The target was a galectin from the eel genus Anguilla, a member of a family of galactoside-binding proteins. The modelled site lay across several β-strands and their adjoining loops, and mixed charged and aromatic side chains.

Target sequence: MISAEVKNMSFTPGKELWVKGVPHSNPQRFTIYVGQDDDHVAVVCDVRFNFGSSHNVIVLNSRTGGVWSEEVRDAHFSFQPGQEFEVTITFSNNRFYINLHDGHMLEFPDRLDGQSRNKIWVEGDATIHGISLR

Starting binder, a 117-residue nanobody (VHH): QLQLVESGGGLVQAGGSMRLSCAASGFIDMYDMGWHRQAPGKQRELVAKIIDGSTDYDDSVKGRFTISRDNTKNTVYLQMNSLKVEDTAVYYCAAKDFWPYTGPTYWGQGTQVTVSS

Folding the sequences together gives this model.
């Protein structure tokens, strides 16, 4: 179930994509997507509190033609149930930079050609308070 | 699309063991992987699943079957021990895409397991 969605955005180098929300009180995970549609996702940022064997980990990936690529995991975890978070996503030099509210930065390569960043959406166990492109 | 190919089925005596393999055409890390089976005249039923290392089993196979995965080979296994005649079925590998939360299930072609008394 989609918690929030912005379509037809012009996310280009030099712009910031900003997301603010609150994880639920007993969350399993929530997911921030930046891409074109369900089959073409330039970056997924999966925030896992408890999902399978994952505990407090962020998983990054991309999807092309409905097929997932190799995931990247980051064990730095600053999200807390019930506490507001802020995430800023930028794009330059064929890389996404995901800045967390505590100052930690995740880096993820652009694996899709040029035309895949017109939509952001969030699913899962978070209430989204704001999304903006600055 | 993710493609799945099962192997390892065949004929086995009751009380015996068999290991099924499921080779995927791509990375399986982001999928709920599972094994289902369909006996003649019955509906396909879940046997075992593995989500990011966490496993779950149908009560009829607990303690006898073990699902595992090797992400470096993009392969899922089902080790079946203490086989019973009622385990006779076509076994299917499944990959559930939960990204989006309502994504499709991809299925293999199936491999026959026949347990004789």
């Amino acid at each position: 179930m989609i918690s929030a969605e912005v379509k037809n955005m012009s996310f280009t180098p030099g712009k910031e994509l900003w997301v603010k929300g609150v994880p639920h009180s007993n969350p399993q995970r929530f997911t921030i997507y930046v891409g074109q549609d369900d089959d073409h996702v330039a970056v997924v940022c999966d925030v896992r509190f408890n999902f399978g064997s994952s505990h407090n980990v962020i998983v990054l990936n991309s999807r092309t033609g409905g097929v997932w690529s190799e995931e990247v995991r980051d064990a730095h975890f600053s999200f807390q149930p019930g506490q507001e978070f802020e995430v800023t996503i930028t794009f330059s030099n064929n890389r996404f930079y995901i800045n967390l509210h505590d100052g930690h930065m995740l880096e993820f390569p652009d694996r899709l050609d040029g035309q895949s960043r017109n939509k952001i959406w969030v699913e899962g166990d978070a209430t989204i308070h704001g999304i903006s492109l600055r | 699309q993710l493609q799945l190919v099962e192997s390892g089925g065949g004929l086995v005596q009751a009380g015996g063991s068999m290991r099924l393999s499921c080779a995927a055409s791509g990375f399986i890390d982001m999928y709920d992987m599972g094994w289902h089976r369909q006996a003649p005249g019955k509906q396909r039923e879940l046997v075992a699943k593995i989500i990011d290392g966490s496993t779950d089993y149908d009560d009829s196979v607990k303690g006898r079957f073990t699902i595992s995965r090797d992400n470096t080979k993009n392969t899922v296994y089902l080790q079946m021990n203490s086989l019973k005649v009622e385990d006779t079925a076509v076994y299917y590998c499944a990959a559930k895409d939960f990204w989006p939360y309502t994504g499709p299930t991809y299925w293999g072609q199936g491999t026959q397991v026949t347990v004789s008394s």

Residues were numbered sequentially along each chain, not by an antibody scheme, and all mutations were in the binder. All structures and changes in binding were predicted by computation, and none was measured at the bench.

## Mutant 1: Phe27Asn

The first mutation was Phe27Asn in CDR1, which was predicted to worsen binding. Phe27 had rested against target Ser69 and Glu70. The mutant could not be placed reliably, but the polar amide may have given up that packing with nothing in return. The starting sequence remained the working design.

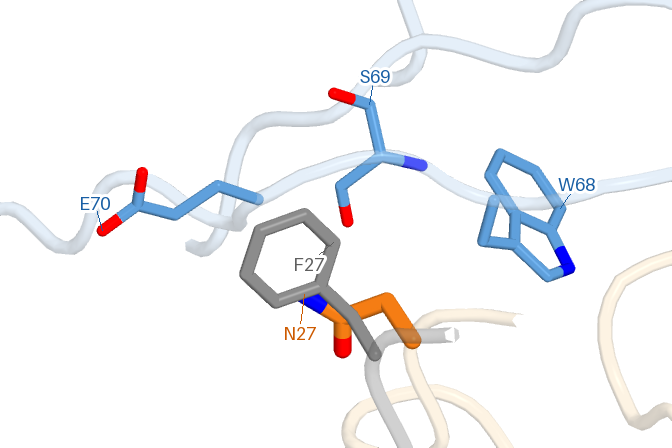
Phe27Asn near target Trp68, Ser69 and Glu70, with the old side chain gray, the new one orange and target residues blue. Each close-up shows one of several predicted models, with close polar atoms joined by dashes; the discussion ignores those that don't recur across predictions.

## Mutant 2: Phe98Tyr and Pro100Glu

Judged against the working design, the CDR3 mutant carrying Phe98Tyr and Pro100Glu had a looser predicted hold. Phe98 had packed against target Arg29 and Phe51, and Pro100 against target Asp38. No dependable model emerged. A glutamate near the acidic Asp38 could have been repelled, although its effect was not separated from that of the added tyrosine hydroxyl.

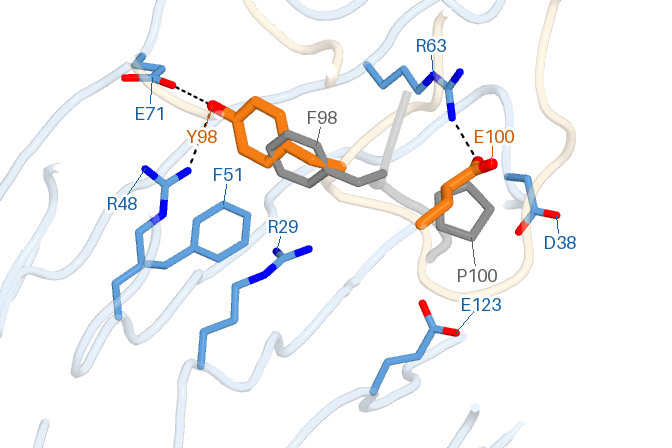
Phe98Tyr and Pro100Glu, with target residues including Arg29, Asp38 and Phe51.

## Mutant 3: Phe27Gly and Tyr106Phe

The mutant combining Phe27Gly in CDR1 with Tyr106Phe in CDR3 outperformed the working design in predicted binding. Gly27 exchanged packing on target Ser69 and Glu70 for a backbone-to-backbone hydrogen bond with target Trp68, perhaps because glycine let the main chain approach more closely. Tyr106 had only grazed target Arg63 and Gly66, and Phe106 made no lasting contact.

Elsewhere, binder Asp29 gained salt bridges to target Arg48 and Arg73, while binder Trp99 lost its packing against target Thr31 and Tyr33. Neither mutation could be credited alone, and both were carried forward.

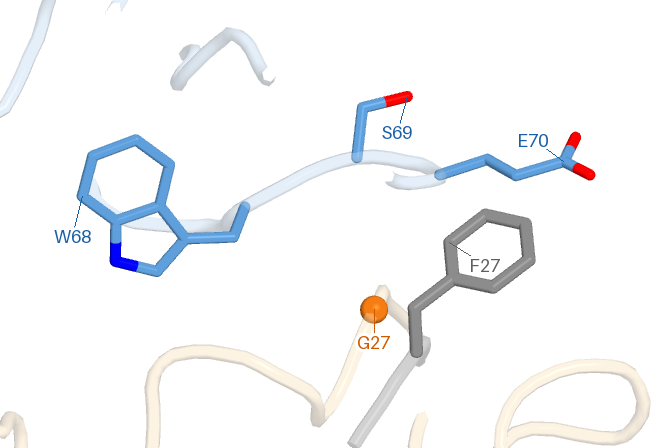
Phe27Gly beside target Trp68, Ser69 and Glu70.

## Mutant 4: Phe98Tyr and Trp99Gln

Next came Phe98Tyr with Trp99Gln in CDR3, which were predicted to worsen binding greatly. Phe98 had lain against target Arg29 and Phe51, and Trp99 against target Arg29, Glu123 and Gly124. The mutant's placement was uncertain, but losing the broad indole surface plausibly contributed.

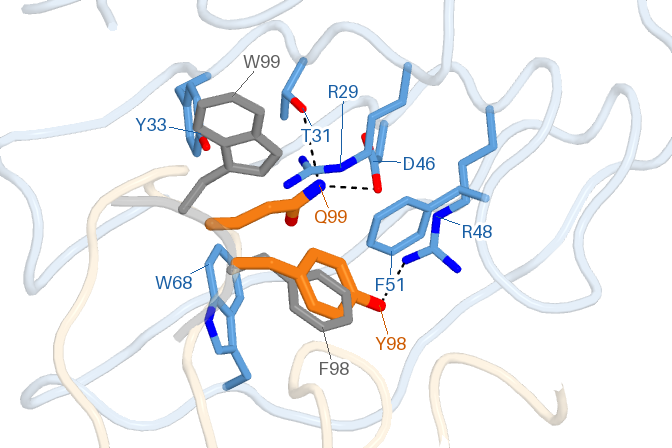
Phe98Tyr and Trp99Gln, with target residues including Arg29, Tyr33, Phe51 and Trp68.

## Mutant 5: Asp97Arg and Pro100Thr

Relative to the working design, Asp97Arg with Pro100Thr in CDR3 gave a far looser computed hold. Asp97 had formed a salt bridge with target Arg63 and a hydrogen bond with target Trp68, whereas Pro100 only brushed the surface. No binding mode was resolved. Arginine would have faced a like charge, and replacing proline may also have relaxed the loop.

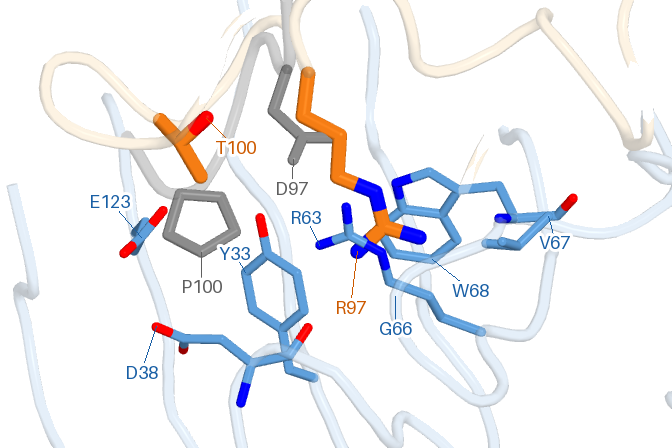
Asp97Arg and Pro100Thr laid onto the earlier design's pose, with target Asp38, Arg63 and Trp68.

## Mutant 6: Asp97Gly

The Asp97Gly mutant fell far short of the working design in predicted binding. Glycine removed the carboxylate that had engaged target Arg63 and Trp68, and the complex could not be modelled with confidence. Since no positive charge was introduced, the aspartate itself appeared to matter, although added CDR3 flexibility may have contributed.

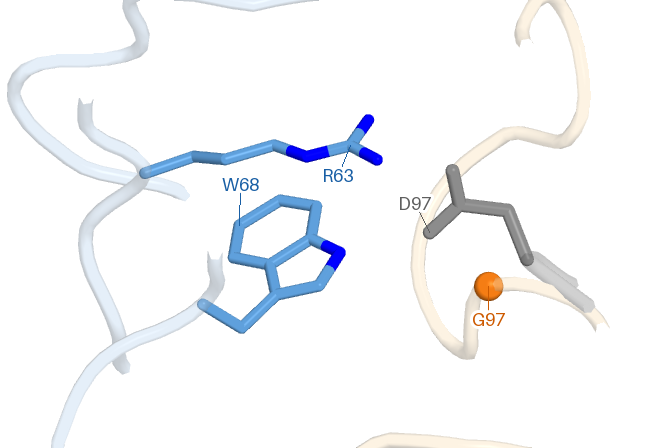
Asp97Gly beside target Arg63 and Trp68.

## Mutant 7: Thr102His

The CDR3 mutation Thr102His was predicted to weaken binding sharply. Thr102 had no persistent contact with the target and the mutant had no reliable pose, so the contacts did not explain the result.

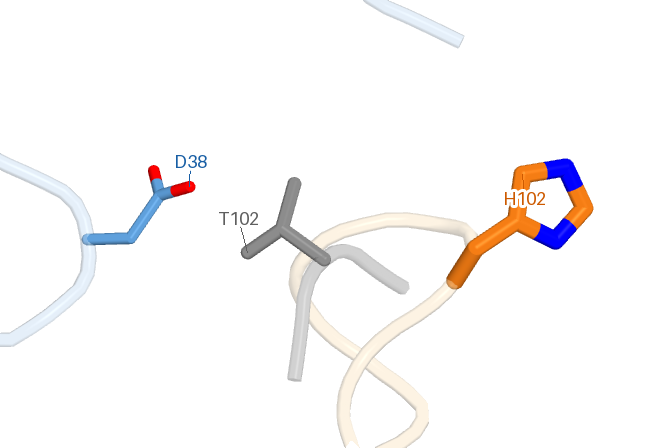
Thr102His superimposed on the earlier design's pose, with target Asp38.

## Mutant 8: Trp99Gln

Compared with the working design, Trp99Gln alone had a looser predicted hold. Its pose was unresolved, but glutamine probably could not reproduce the indole's packing against target Arg29, Glu123 and Gly124. The loss was smaller than in mutant 4, suggesting that Phe98Tyr had added to the damage there.

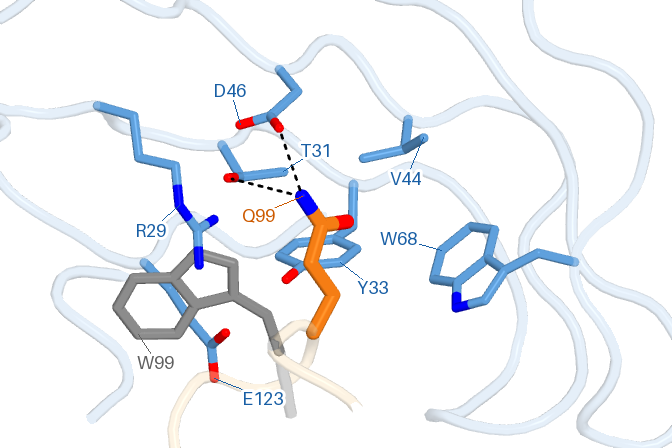
Trp99Gln, with target residues including Arg29, Tyr33, Trp68 and Glu123.

## Mutant 9: Asp29Thr

The CDR1 mutant Asp29Thr surpassed the working design in modelled binding. Asp29 had formed salt bridges with target Arg48 and Arg73, but also sat close to the like charge of target Glu71. Thr29 kept the packing against Glu71 and hydrogen-bonded to it, so relief of repulsion apparently outweighed the lost bridges. Binder Gln1 also gained a main-chain hydrogen bond with target Gly65, and binder Met30 regained its packing against target Asn61. The mutation was retained.

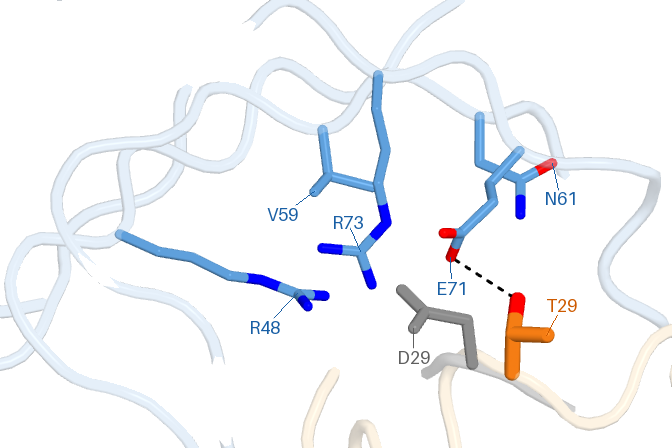
Asp29Thr, with target residues including Arg48, Glu71 and Arg73.

## Mutant 10: Asp52Trp

In CDR2, Asp52Trp was predicted to worsen binding severely. Asp52 had made salt bridges with target Arg48 and Arg73, along with hydrogen bonds to target Ser53 and Ser54. The mutant gave no trustworthy pose, and a bulky, neutral ring seemed ill suited to this polar, positively charged patch.

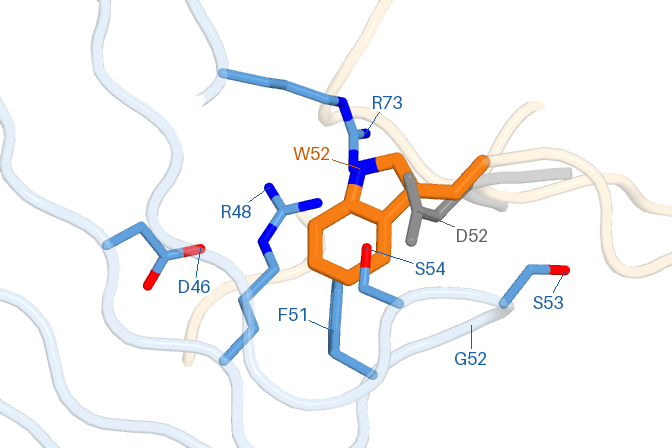
Asp52Trp laid onto the earlier design's pose, with target Arg48, Ser53, Ser54 and Arg73.

## Mutant 11: Phe98Gly and Tyr101Gly

Against the working design, Phe98Gly with Tyr101Gly in CDR3 gave a much looser predicted hold. Phe98 had contributed only a backbone hydrogen bond to target Arg29. Tyr101 had packed against target Arg29, Glu123 and Gly124 and hydrogen-bonded to target Arg29, Thr31 and Glu123. The mutant could not be positioned with confidence, and either the missing side chains or a more flexible loop could have been responsible.

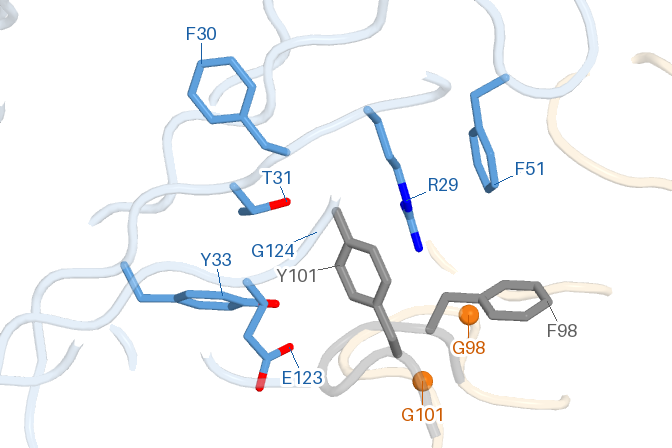
Phe98Gly and Tyr101Gly, with target residues including Arg29, Thr31, Phe51 and Glu123.

## Mutant 12: Thr29Gln and Trp99Pro

The mutant pairing Thr29Gln in CDR1 with Trp99Pro in CDR3 underperformed the working design in computed binding. Gln29 preserved the contacts with target Glu71. Trp99 had by now been packing against target Arg29, Thr31, Tyr33, Asp46, Phe51 and Trp68, whereas Pro99 made only a backbone hydrogen bond to target Arg29. The lost packing was a plausible cause, though neither mutation was tested alone.

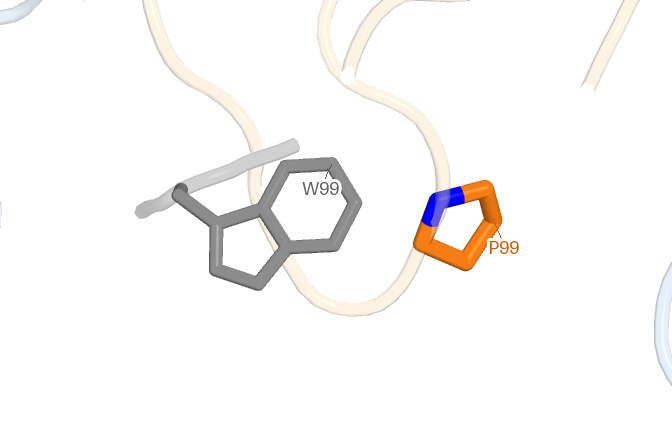
Trp99Pro with the old binder laid onto the new pose, and no target residue near enough to be drawn.

## Mutant 13: Met30Gly and Asp52Ser

Met30Gly in CDR1 and Asp52Ser in CDR2 were together predicted to worsen binding greatly. Met30 had lain against target Asn61 and Trp68, and Asp52 had paired with target Arg48 and Arg73. No reliable pose was found. Glycine presumably forfeited the packing and serine the salt bridges, but their shares of the loss were unknown.

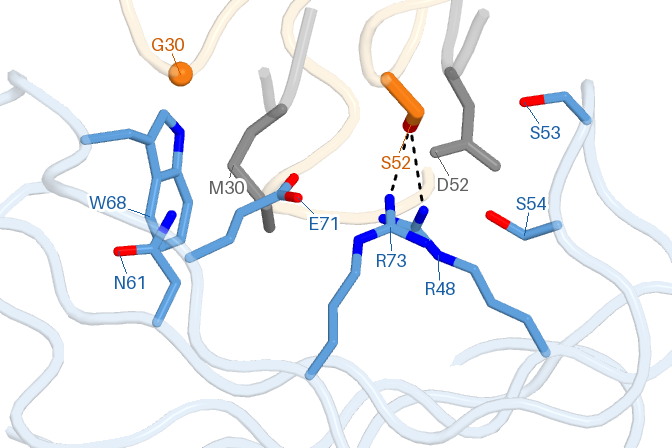
Met30Gly and Asp52Ser, with target residues including Arg48, Asn61, Trp68 and Arg73.

## Mutant 14: Phe98Glu and Phe106Tyr

Judged against the working design, the CDR3 mutant carrying Phe98Glu and Phe106Tyr had a firmer predicted hold. Glu98 kept the backbone hydrogen bond to target Arg29 and added a salt bridge with it, while the restored Tyr106 merely skimmed target Arg63. Binder Trp99 gained a hydrogen bond to target Asp46 and packing against target Arg48. The new charge pair offered a likely explanation, although it was not isolated. Both mutations were kept.

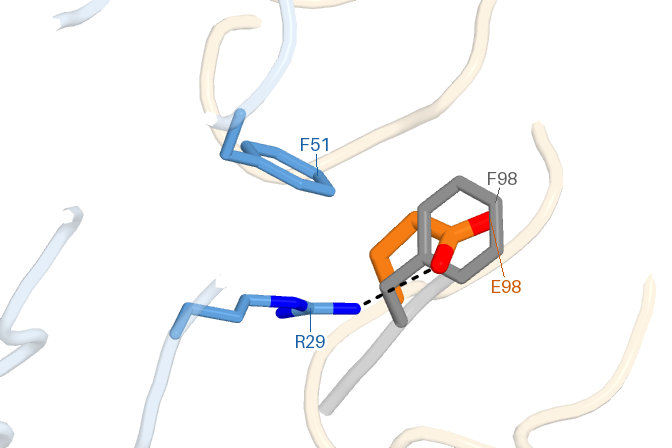
Phe98Glu beside target Arg29 and Phe51.

## Mutant 15: Gly27Phe and Glu98Ile

The mutant with Gly27Phe in CDR1 and Glu98Ile in CDR3 trailed the working design in predicted binding. Phe27 returned to target Ser69 and Glu70 and gave up the main-chain bond with target Trp68. Ile98 packed against target Phe51 but lacked the salt bridge to target Arg29. Both positions traded a polar interaction for packing, and either trade could have been costly.

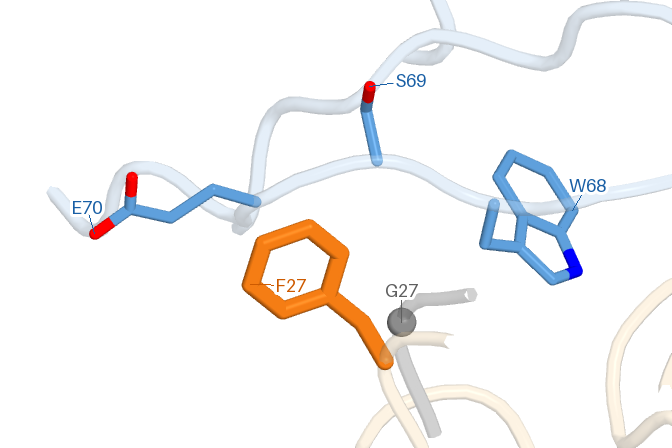
Gly27Phe beside target Trp68, Ser69 and Glu70.

## Mutant 16: Tyr101Ile

Tyr101Ile in CDR3 was expected to weaken binding substantially. Tyr101 had packed against target Arg29, Thr31, Glu123 and Gly124, with a side-chain hydrogen bond to Thr31. The mutant's pose was uncertain, but isoleucine lacks both the flat ring and the hydroxyl that seemed to suit this surface.

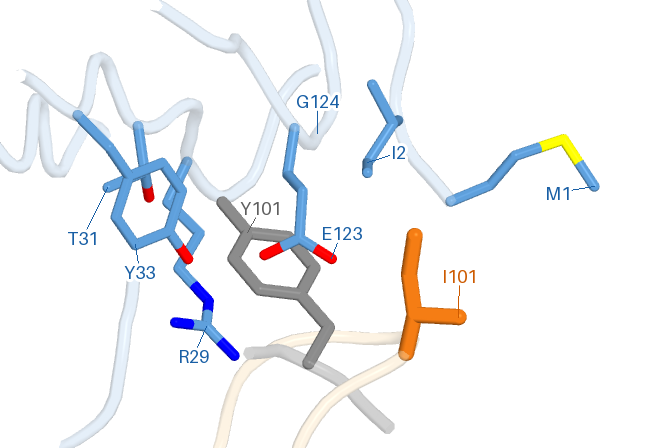
Tyr101Ile superimposed on the earlier design's pose, with target Arg29, Thr31, Glu123 and Gly124.

## Mutant 17: Glu98Trp

Relative to the working design, the CDR3 mutant Glu98Trp had a looser modelled hold. Trp98 retained the backbone hydrogen bond to target Arg29 but not the salt bridge, and binder Tyr101 lost its contacts with target Thr31. This single mutation supported the inference that negative charge served position 98 better than bulk.

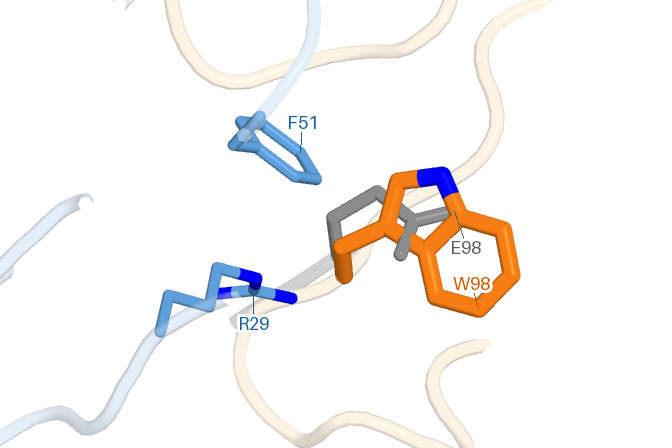
Glu98Trp beside target Arg29 and Phe51.

## Final design and target preferences

Mutant 14 was the best design overall, with a confidently modelled interface and far better predicted binding than the start. It differed from the starting sequence by Phe27Gly, Asp29Thr and Phe98Glu.

Final sequence: QLQLVESGGGLVQAGGSMRLSCAASGGITMYDMGWHRQAPGKQRELVAKIIDGSTDYDDSVKGRFTISRDNTKNTVYLQMNSLKVEDTAVYYCAAKDEWPYTGPTYWGQGTQVTVSS

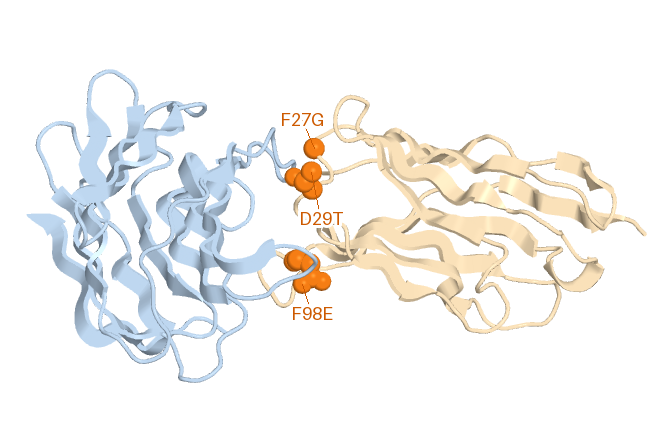
The final complex, with the target pale blue, the binder pale orange and side chains that differ from the start as orange spheres.

The predictions favored acidic binder residues facing the target's arginines: Asp52 against Arg48 and Arg73, Asp97 against Arg63, and Glu98 against Arg29. They also favored aromatic side chains able to form hydrogen bonds, with binder Trp99 spread over the strands around target Thr31, Tyr33 and Asp46, and binder Tyr101 beside target Thr31 and Glu123. In CDR1, the preferred combination was glycine at 27 for a main-chain bond to target Trp68, a neutral hydrogen-bonding residue at 29 next to target Glu71, and Met30 and Tyr31 packed against target Trp68, although Tyr31 was never varied.

The predictions disfavored replacing the acids at binder positions 52, 97 and 98, removing the rings at 99 and 101, and placing an acid beside target Glu71. They also disfavored histidine at binder position 102, even though the threonine it replaced made no steady contact with the target.